# Antibody substitutions against glutathione S-transferase

The starting design is an antibody Fv that sits across loops and neighboring strands and helices of a glutathione S-transferase from Pseudomonadota. All structures and binding effects described here are computed, not measured.

Target: MITFYTYPGPNSRKAQIMLEESGEAYETRTVDITKGEQFDPAYLRISPNNKIPAIVDHTPSGDVPVFETAAILIYLAEKTRRLLPAAGPGRIDVMAWLVWGTGGVGGTLPQLHHYADLPERVPGTVERFATEAVRLFNVLERRLKDREYICGDYSIADIPTFCSAAGWLGRVRELSDGKLGETPAIDRWLKAVASRPAVKRVG

Starting design: VH: QVQLVQSGAEVKKPGASVKVSCKASGYVDIFSSSHWVRQAPGQGLEWMGRITILTGYTKYAPRLQDRVTMTRDTSTSTVYMELSSLRSEDTAVYYCARGQGEEPMAYWGQGTTVTVSS VL: DVVMTQSPLSLPVTLGQPASISCKSSQSLLDLVGNNLLHWFQQRPGQSPRRLIYKASNRASGVPDRFSGSGSGTDFTLKISRVEAEDVGVYYCMQDFEDPPTFGQGTRLEIK

Backbone model:
Amino acid sequence: MITFYTYPGPNSRKAQIMLEESGEAYETRTVDITKGEQFDPAYLRISPNNKIPAIVDHTPSGDVPVFETAAILIYLAEKTRRLLPAAGPGRIDVMAWLVWGTGGVGGTLPQLHHYADLPERVPGTVERFATEAVRLFNVLERRLKDREYICGDYSIADIPTFCSAAGWLGRVRELSDGKLGETPAIDRWLKAVASRPAVKRVG
Amino acid sequence: QVQLVQSGAEVKKPGASVKVSCKASGYVDIFSSSHWVRQAPGQGLEWMGRITILTGYTKYAPRLQDRVTMTRDTSTSTVYMELSSLRSEDTAVYYCARGQGEEPMAYWGQGTTVTVSS
Amino acid sequence: DVVMTQSPLSLPVTLGQPASISCKSSQSLLDLVGNNLLHWFQQRPGQSPRRLIYKASNRASGVPDRFSGSGSGTDFTLKISRVEAEDVGVYYCMQDFEDPPTFGQGTRLEIK
């Protein structure tokens, strides 16, 4: 049984999709970040970075806390032997694209969102982050041209980037003044991932 | 060094309930589970369930699931096990045991004798 | 449930001689990172169980080096290189690979 520590919003979706893909039984516990609950001493022992999401796996051998979205995805993939190769170059490929999705895409789009939504724009900020967002989605478009999923087979590399692209692809086009062109491979991939039962259950 | 001290022996009638406490002293790994294990006279060890201290998560043995409840009080470092609808076959010594680090059930309480007699 | 089968159930041993206790599980206890989730406990007469060996082969703190554990997967062994009078008691294997955790039947070690 897994306890999923979360708060409503887009950041929890990545981990919840993996929980559904894993087939693991889980319960949800709200950490209300508007009330500062992420700073509670008990929660800090699970997630020392004071952020959601996090999980605790209640194994027969004891509790295993995991924080960071990428680590949660890796943990669940290894536990279930699903969506991550056990060894070899294929495993490294999935790990690289997972980190690219969580660190690169996941690091860029929240900054773009933040500066684009300020009441007064800070000169150069939206342009900088939009330019990087365009570059990242062009990398994704090229990667998907001859692959059904980012690493061929569906994997944990797809989940974080799917959540980012599903929420932000159109906004990036808008904020880049159309410099992000057509993305037919991303569009196909978005439909394929969105059609998965686990993704539908999360909504 | 962790020490587990349990509540005293109890004599109960069939149909009653019993609540056994287990208080920990010393440093305790909050991610570890507190287990309850019982031993009927002349018999082996039977796992009853566990509770994790940090989260309060419980898992019970399927045979006992309808009759056992485990709780914890983090302020006093105490866990409780309550067994309801007692039967004569519930006569046993009840142990609490605590995991630490990589070791499951690293520390054991002194045991609590529960006698159910009609 | 994972069934843990110990043999022998009764083990008379001469002081100073070796003793060996077998524990077999109904399924592999080897996890994905290479740990065997099989543990040994000792219960002396009139006492609570105490930790002995964890993860098949690791001696718990304070356990004499005459105790050793070995095995992998489904077959495990506890060995006492030279039995002493204080070793009298019942020895249990236990798995926590899968819920519910389960114990073997116990092996009673006696001095003959």
């Amino acid at each position: 049984m897994i306890t999923f520590y979360t708060y409503p919003g887009p950041n929890s979706r990545k981990a919840q999709i993996m929980l559904e893909e894993s087939g693991e039984a889980y319960e949800t516990r709200t950490v209300d970040i508007t009330k500062g609950e992420q700073f509670d001493p008990a929660y800090l022992r699970i997630s020392p970075n004071n952020k959601i999401p996090a999980i605790v796996d209640h194994t027969p051998s004891g509790d295993v806390p995991v924080f960071e979205t990428a680590a949660i995805l890796i943990y669940l993939a290894e536990k279930t032997r699903r969506l991550l190769p056990a060894a070899g170059p294929g495993r490294i490929d999935v790990m690289a694209w997972l980190v690219w999705g969580t660190g690169g895409v996941g690091g860029t789009l929240p900054q773009l969102h933040h500066y684009a939504d300020l009441p007064e724009r800070v000169p150069g900020t939206v342009e900088r982050f939009a330019t990087e967002a365009v570059r990242l989605f062009n990398v994704l478009e090229r990667r998907l041209k001859d692959r059904e999923y980012i690493c061929g087979d569906y994997s944990i590399a797809d989940i974080p980037t799917f959540c980012s692209a599903a929420g932000w692809l159109g906004r990036v086009r808008e904020l880049s003044d159309g410099k992000l062109g057509e993305t037919p491979a991303i569009d196909r991939w978005l439909k394929a991932v969105a059609s998965r039962p686990a993704v539908k259950r999360v909504g | 060094q962790v020490q587990l001290v349990q509540s005293g022996a109890e004599v109960k009638k069939p149909g009653a309930s019993v609540k056994v406490s287990c208080k920990a002293s010393g440093y305790v790994d909050i991610f570890s589970s507190s287990h309850w294990v019982r031993q009927a006279p002349g018999q082996g060890l039977e796992w009853m369930g566990r509770i994790t201290i940090l989260t309060g998560y419980t898992k019970y043995a399927p045979r006992l699931q309808d009759r056992v409840t485990m709780t914890r009080d983090t302020s006093t470092s105490t866990v409780y096990m309550e067994l309801s609808s007692l039967r004569s076959e519930d006569t046993a010594v009840y142990y609490c045991a605590r995991g630490q680090g990589e070791e499951p059930m690293a520390y054991w309480g002194q045991g609590t004798t529960v006698t159910v007699s009609s | 449930d994972v069934v843990m089968t110990q043999s022998p159930l009764s083990l008379p041993v001469t002081l100073g001689q070796p003793a060996s206790i077998s524990c077999k599980s109904s399924q592999s206890l080897l996890d994905l990172v290479g740990n065997n989730l099989l543990h040994w406990f000792q219960q002396r007469p009139g006492q609570s169980p105490r930790r002995l060996i964890y993860k098949a082969s690791n001696r718990a703190s304070g356990v004499p080096d005459r105790f050793s554990g070995s095995g992998s997967g489904t077959d495990f062994t506890l060995k006492i290189s030279r039995v002493e009078a204080e070793d009298v008691g019942v020895y249990y294997c236990m798995q926590d690979f899968e819920d519910p955790p389960t114990f073997g039947q116990g092996t009673r070690l006696e001095i003959k």

H: and L: mark the binder's heavy and light chains, each numbered sequentially. Unprefixed residues belong to the target.

The heavy chain's first two binding loops, CDR-H1 and CDR-H2, cover R45, H58, D63 and P65. On the light chain, CDR-L3 meets P60 and S61, while CDR-L1 reaches R81. Each candidate is built on and compared with the incumbent, the best design so far.

## H:Y57→D

Problem: H:Y57 in CDR-H2 rests against M1 and H58. How does aspartate fare there?

Solution: It is computed to be strongly unfavorable, and no reliable pose emerges. A short, charged side chain probably cannot replace the ring's packing surface.

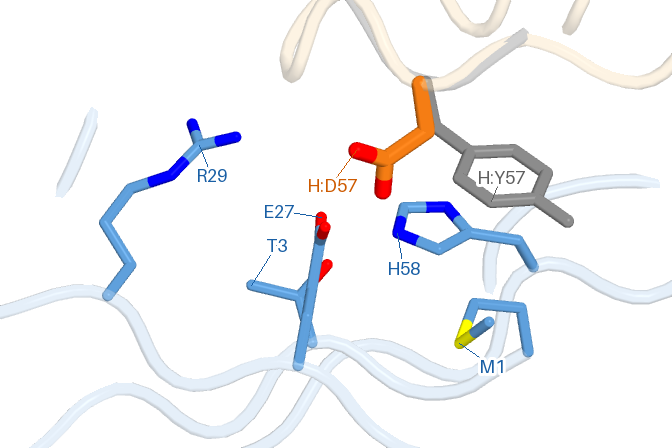
H:Y57→D overlaid on the earlier pose, with the old side chain gray, the new one orange, and target residues including M1 and H58 blue. Dashes in these pictures mark polar contacts in a single prediction; the description keeps to bonds found in a majority of the models.

## H:T52→A + L:P101→L

Problem: H:T52 in CDR-H2 packs against and hydrogen-bonds to D63, while L:P101 in CDR-L3 grazes P60. What follows from alanine and leucine, respectively?

Solution: Computed binding goes up sharply, making this the incumbent. H:A52 only brushes D63, but L:L101 and H:R50 now press against P60, and H:L54 against D63. Added packing may outweigh the lost hydrogen bond, though neither substitution can be credited alone.

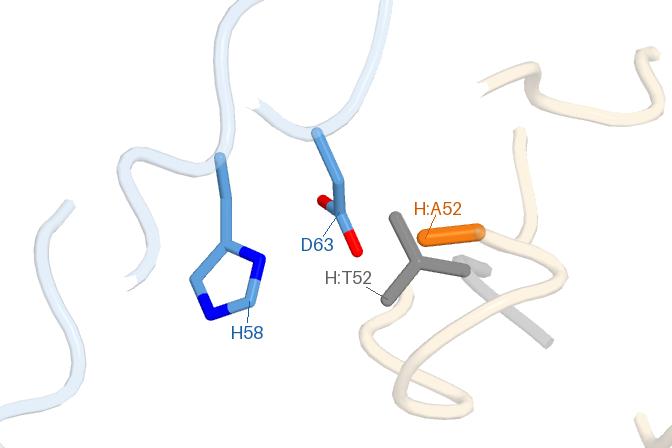
H:T52→A beside H58 and D63.

## L:D96→V + L:E98→I

Problem: In CDR-L3, L:D96 now skims P60 and L:E98 has no lasting target contact. What happens when both acids become hydrophobic?

Solution: The candidate is far inferior by the score. Both new residues graze P60, valine also brushes S61, and H:R50 loses a hydrogen bond to the T59 backbone. The pair seems to surrender polarity for very little packing.

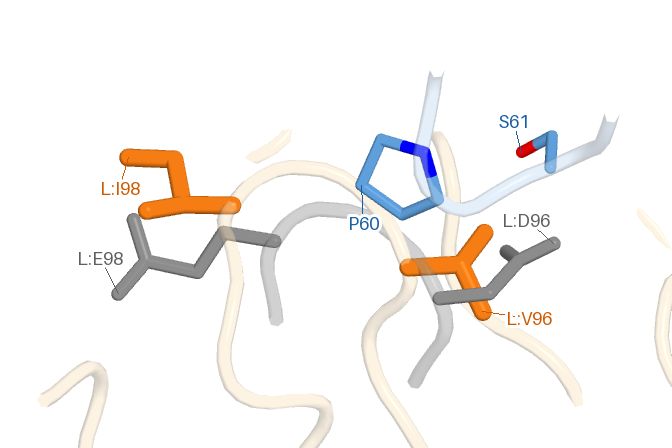
L:D96→V + L:E98→I with P60 and S61.

## H:F31→Q

Problem: H:F31 in CDR-H1 lies against P65 and shares a backbone-to-backbone hydrogen bond with D63. How does glutamine compare?

Solution: It is predicted to improve binding and is carried forward. Both contacts survive, so the ring appears dispensable. In CDR-H3, the H:G101 backbone bonds to S61 and H:P104 meets P60, while H:R50 loses its bonds to the H58 and T59 backbones. The benefit may therefore be indirect.

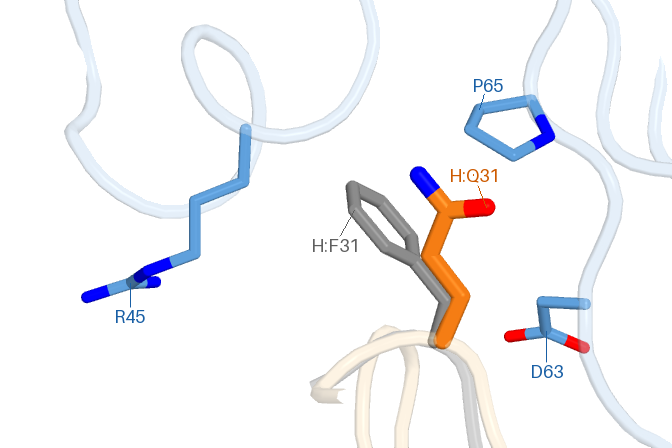
H:F31→Q among R45, D63 and P65.

## L:D96→F

Problem: In this incumbent, L:D96 sits against P60. What does phenylalanine do here?

Solution: Computed binding goes down. The ring also packs against P60 but finds no further partner. Removing a side chain able to hydrogen-bond near S61 may be the cost, which would also fit the valine candidate.

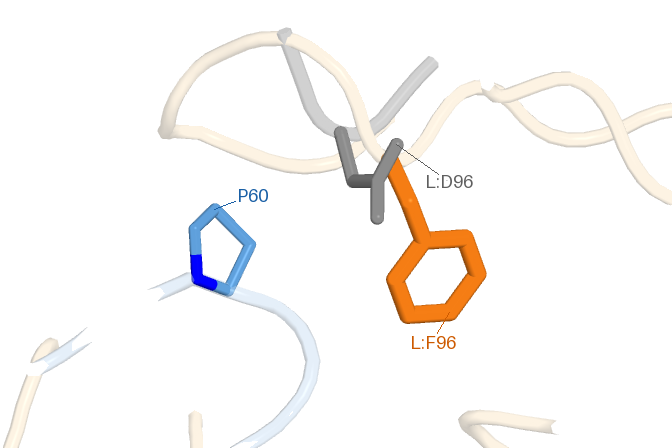
L:D96→F next to P60.

## H:A52→Y

Problem: H:A52 makes only glancing contact with D63. What is the effect of tyrosine?

Solution: The candidate is much less likely to bind, by the model, and cannot be placed with confidence. Tyrosine probably crowds a space that accommodates alanine or threonine.

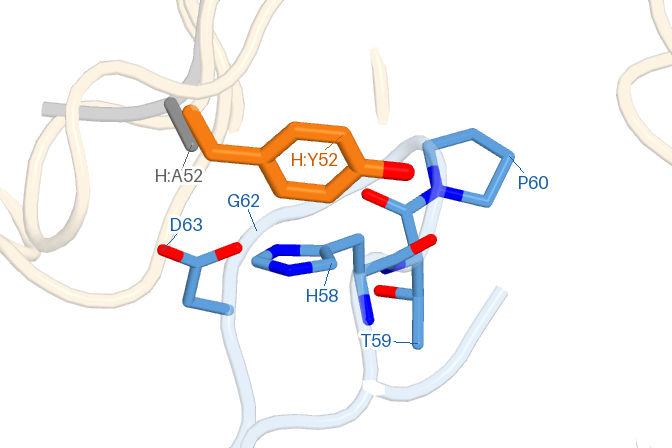
H:A52→Y overlaid on the earlier pose near H58, P60 and D63.

## H:Y57→H + L:V33→T

Problem: H:Y57 contacts M1 and H58, and L:V33 in CDR-L1 leans on R81. How do histidine and threonine perform?

Solution: Together they are predicted to impair binding. Histidine keeps H58 but loses M1, and threonine scarcely reaches R81. Reduced packing at either site could be responsible.

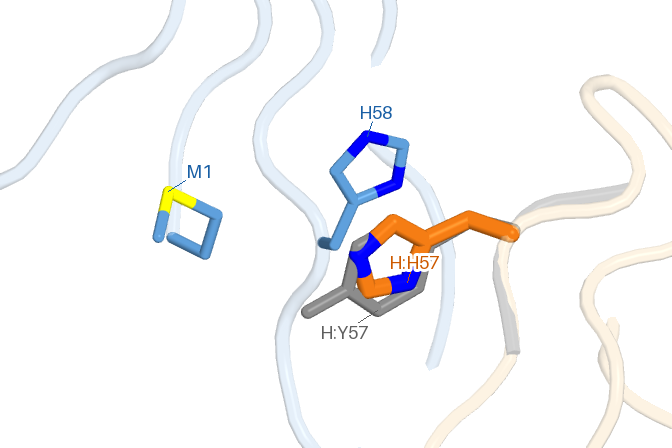
H:Y57→H with M1 and H58.

## H:Y57→S + H:E103→Y

Problem: H:Y57 covers M1 and H58, while H:E103 in CDR-H3 brushes S61. What comes of removing one tyrosine and adding another?

Solution: Computed binding goes down steeply, with no dependable pose to inspect. Losing the H:Y57 ring is a plausible cause, as with aspartate, but the effect of H:Y103 cannot be separated.

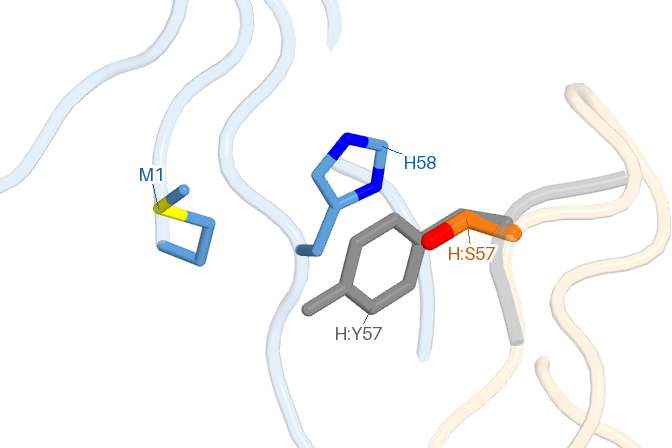
H:Y57→S beside M1 and H58.

## H:S33→G + H:Y57→H

Problem: The backbone of H:S33 in CDR-H1 bonds to that of S61, and H:Y57 rests on M1 and H58. How does glycine combine with histidine?

Solution: The pair is computed to be highly unfavorable, and its placement is uncertain. It fares worse than the other histidine candidate, perhaps because glycine loosens CDR-H1, although the two also differ at L:33.

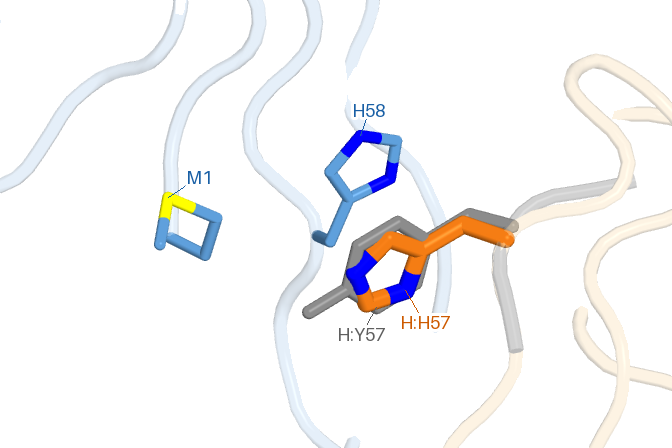
H:Y57→H near M1 and H58.

## H:T55→R + L:V33→D

Problem: H:T55 in CDR-H2 nestles against V56 and H58 and hydrogen-bonds to D63, while L:V33 contacts R81. What do charges at both positions bring?

Solution: They are predicted to impair binding severely, leaving no trustworthy pose. Arginine may be too large for threonine's niche, and aspartate may contribute too. Opposite charges nearby, here D63 and R81, do not guarantee salt bridges.

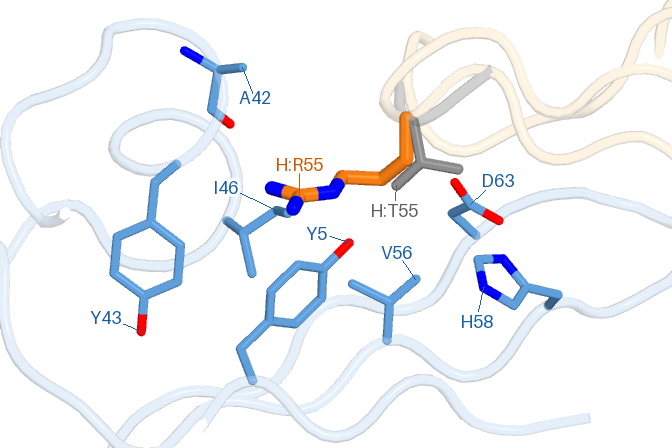
H:T55→R overlaid on the earlier pose among Y5, V56, H58 and D63.

## L:V33→W

Problem: L:V33 lies along R81. How does the much larger tryptophan compare?

Solution: Computed binding is essentially unchanged, so the incumbent stays. Tryptophan leaves R81 and grazes E78, while L:L32 gains K79. H:S33 and H:H35 lose their contacts with S61 and P60, respectively. Gains and losses may roughly cancel.

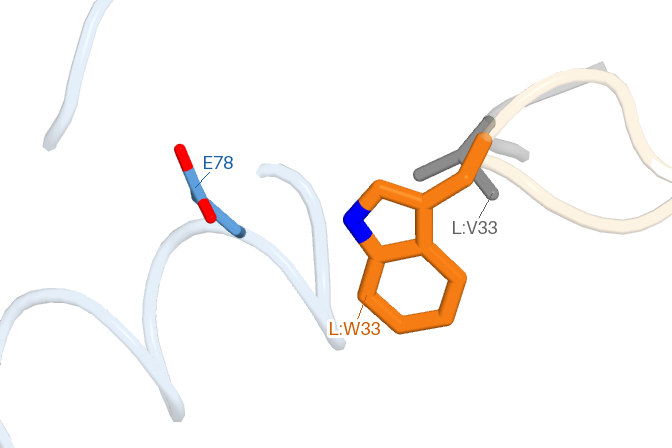
L:V33→W near E78, with the old binder overlaid on the new pose.

## H:L54→I

Problem: H:L54 in CDR-H2 fits against R45, D63 and P65. What happens with its isomer, isoleucine?

Solution: The candidate is far less likely to bind, by the model. Isoleucine contacts R45 and I46, the pose shifts, and hydrogen bonds to the backbones of D63, S61 and P60 disappear. Branching closer to the main chain probably suits this spot poorly.

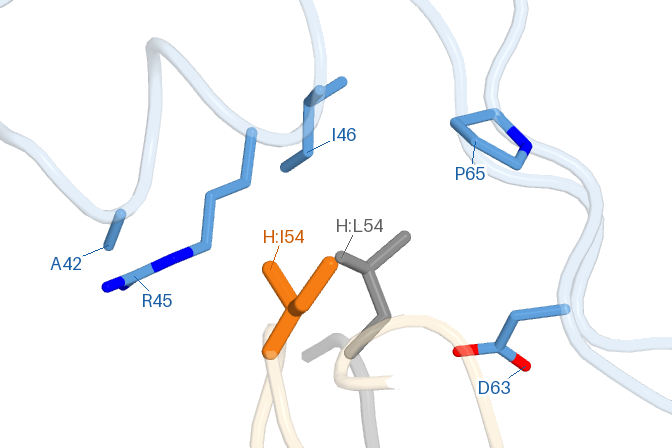
H:L54→I among R45, I46, D63 and P65.

## L:L32→F

Problem: L:L32 in CDR-L1 now rests on T80. What does phenylalanine change?

Solution: The candidate is superior by the score and becomes the incumbent. The ring lies against E78 and K79, plausibly using the nonpolar stretches of their side chains. H:R50 regains its bonds to the H58 and T59 backbones, and L:D96 bonds to S61. The H:S33 and H:H35 contacts vanish here too, suggesting they are not essential.

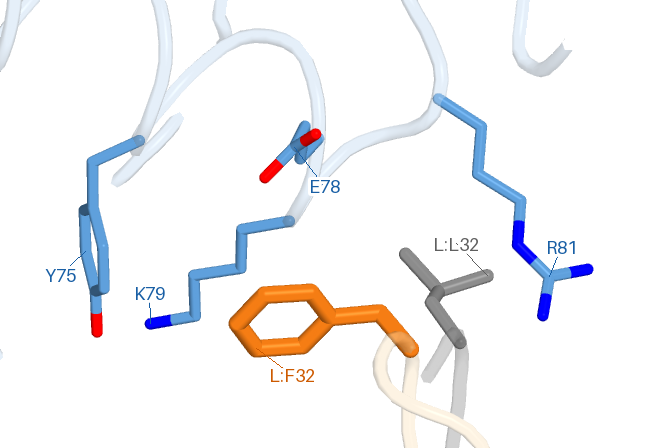
L:L32→F with Y75, E78, K79 and R81, the old binder overlaid on the new pose.

## H:T55→N

Problem: H:T55 touches V56 and H58 and hydrogen-bonds to D63. How does asparagine, also polar, fare?

Solution: It is computed to be unfavorable. Asparagine hydrogen-bonds to Y5 and H58, and through its backbone to R29, but gives up threonine's packing and D63 bond. The new bonds apparently fail to repay those losses.

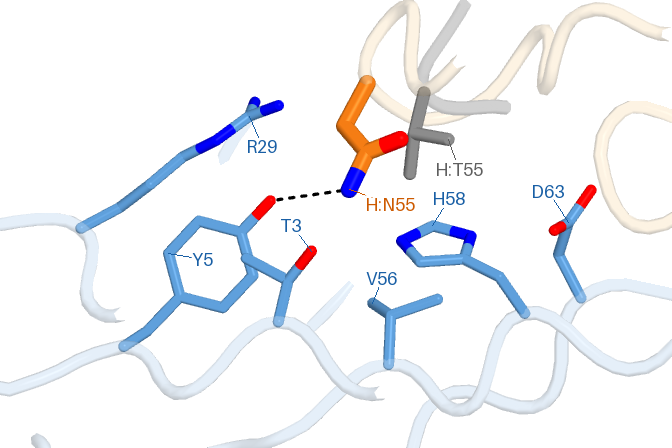
H:T55→N among Y5, R29, V56, H58 and D63.

## What the predictions favor

The best design carries H:F31→Q + H:T52→A + L:L32→F + L:P101→L. It is far superior to the start by the score, and its interface is predicted with confidence.

Final design: VH: QVQLVQSGAEVKKPGASVKVSCKASGYVDIQSSSHWVRQAPGQGLEWMGRIAILTGYTKYAPRLQDRVTMTRDTSTSTVYMELSSLRSEDTAVYYCARGQGEEPMAYWGQGTTVTVSS VL: DVVMTQSPLSLPVTLGQPASISCKSSQSLLDFVGNNLLHWFQQRPGQSPRRLIYKASNRASGVPDRFSGSGSGTDFTLKISRVEAEDVGVYYCMQDFEDPLTFGQGTRLEIK

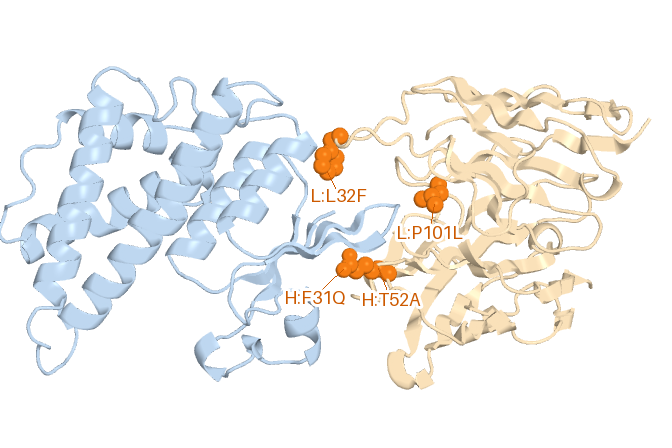
The final complex, with the target pale blue, the binder pale orange, and side chains that differ from the start as orange spheres.

The predictions favor a binder that grips the target from H58 to P65, chiefly through CDR-H2: tyrosine at H:57, leucine at H:54, compact and polar threonine at H:55, and H:R50 bonding to the target backbone. Glutamine suits H:31, where the backbone supplies the bond to D63. Small H:A52 and hydrophobic L:L101 are favored as a pair. The light chain also contributes aspartate at L:96 beside S61 and an aromatic ring at L:32 against E78 and K79.

The predictions argue against bulk at H:52, isoleucine at H:54, asparagine or probably arginine at H:55, smaller side chains at H:57, and hydrophobic replacements at L:96.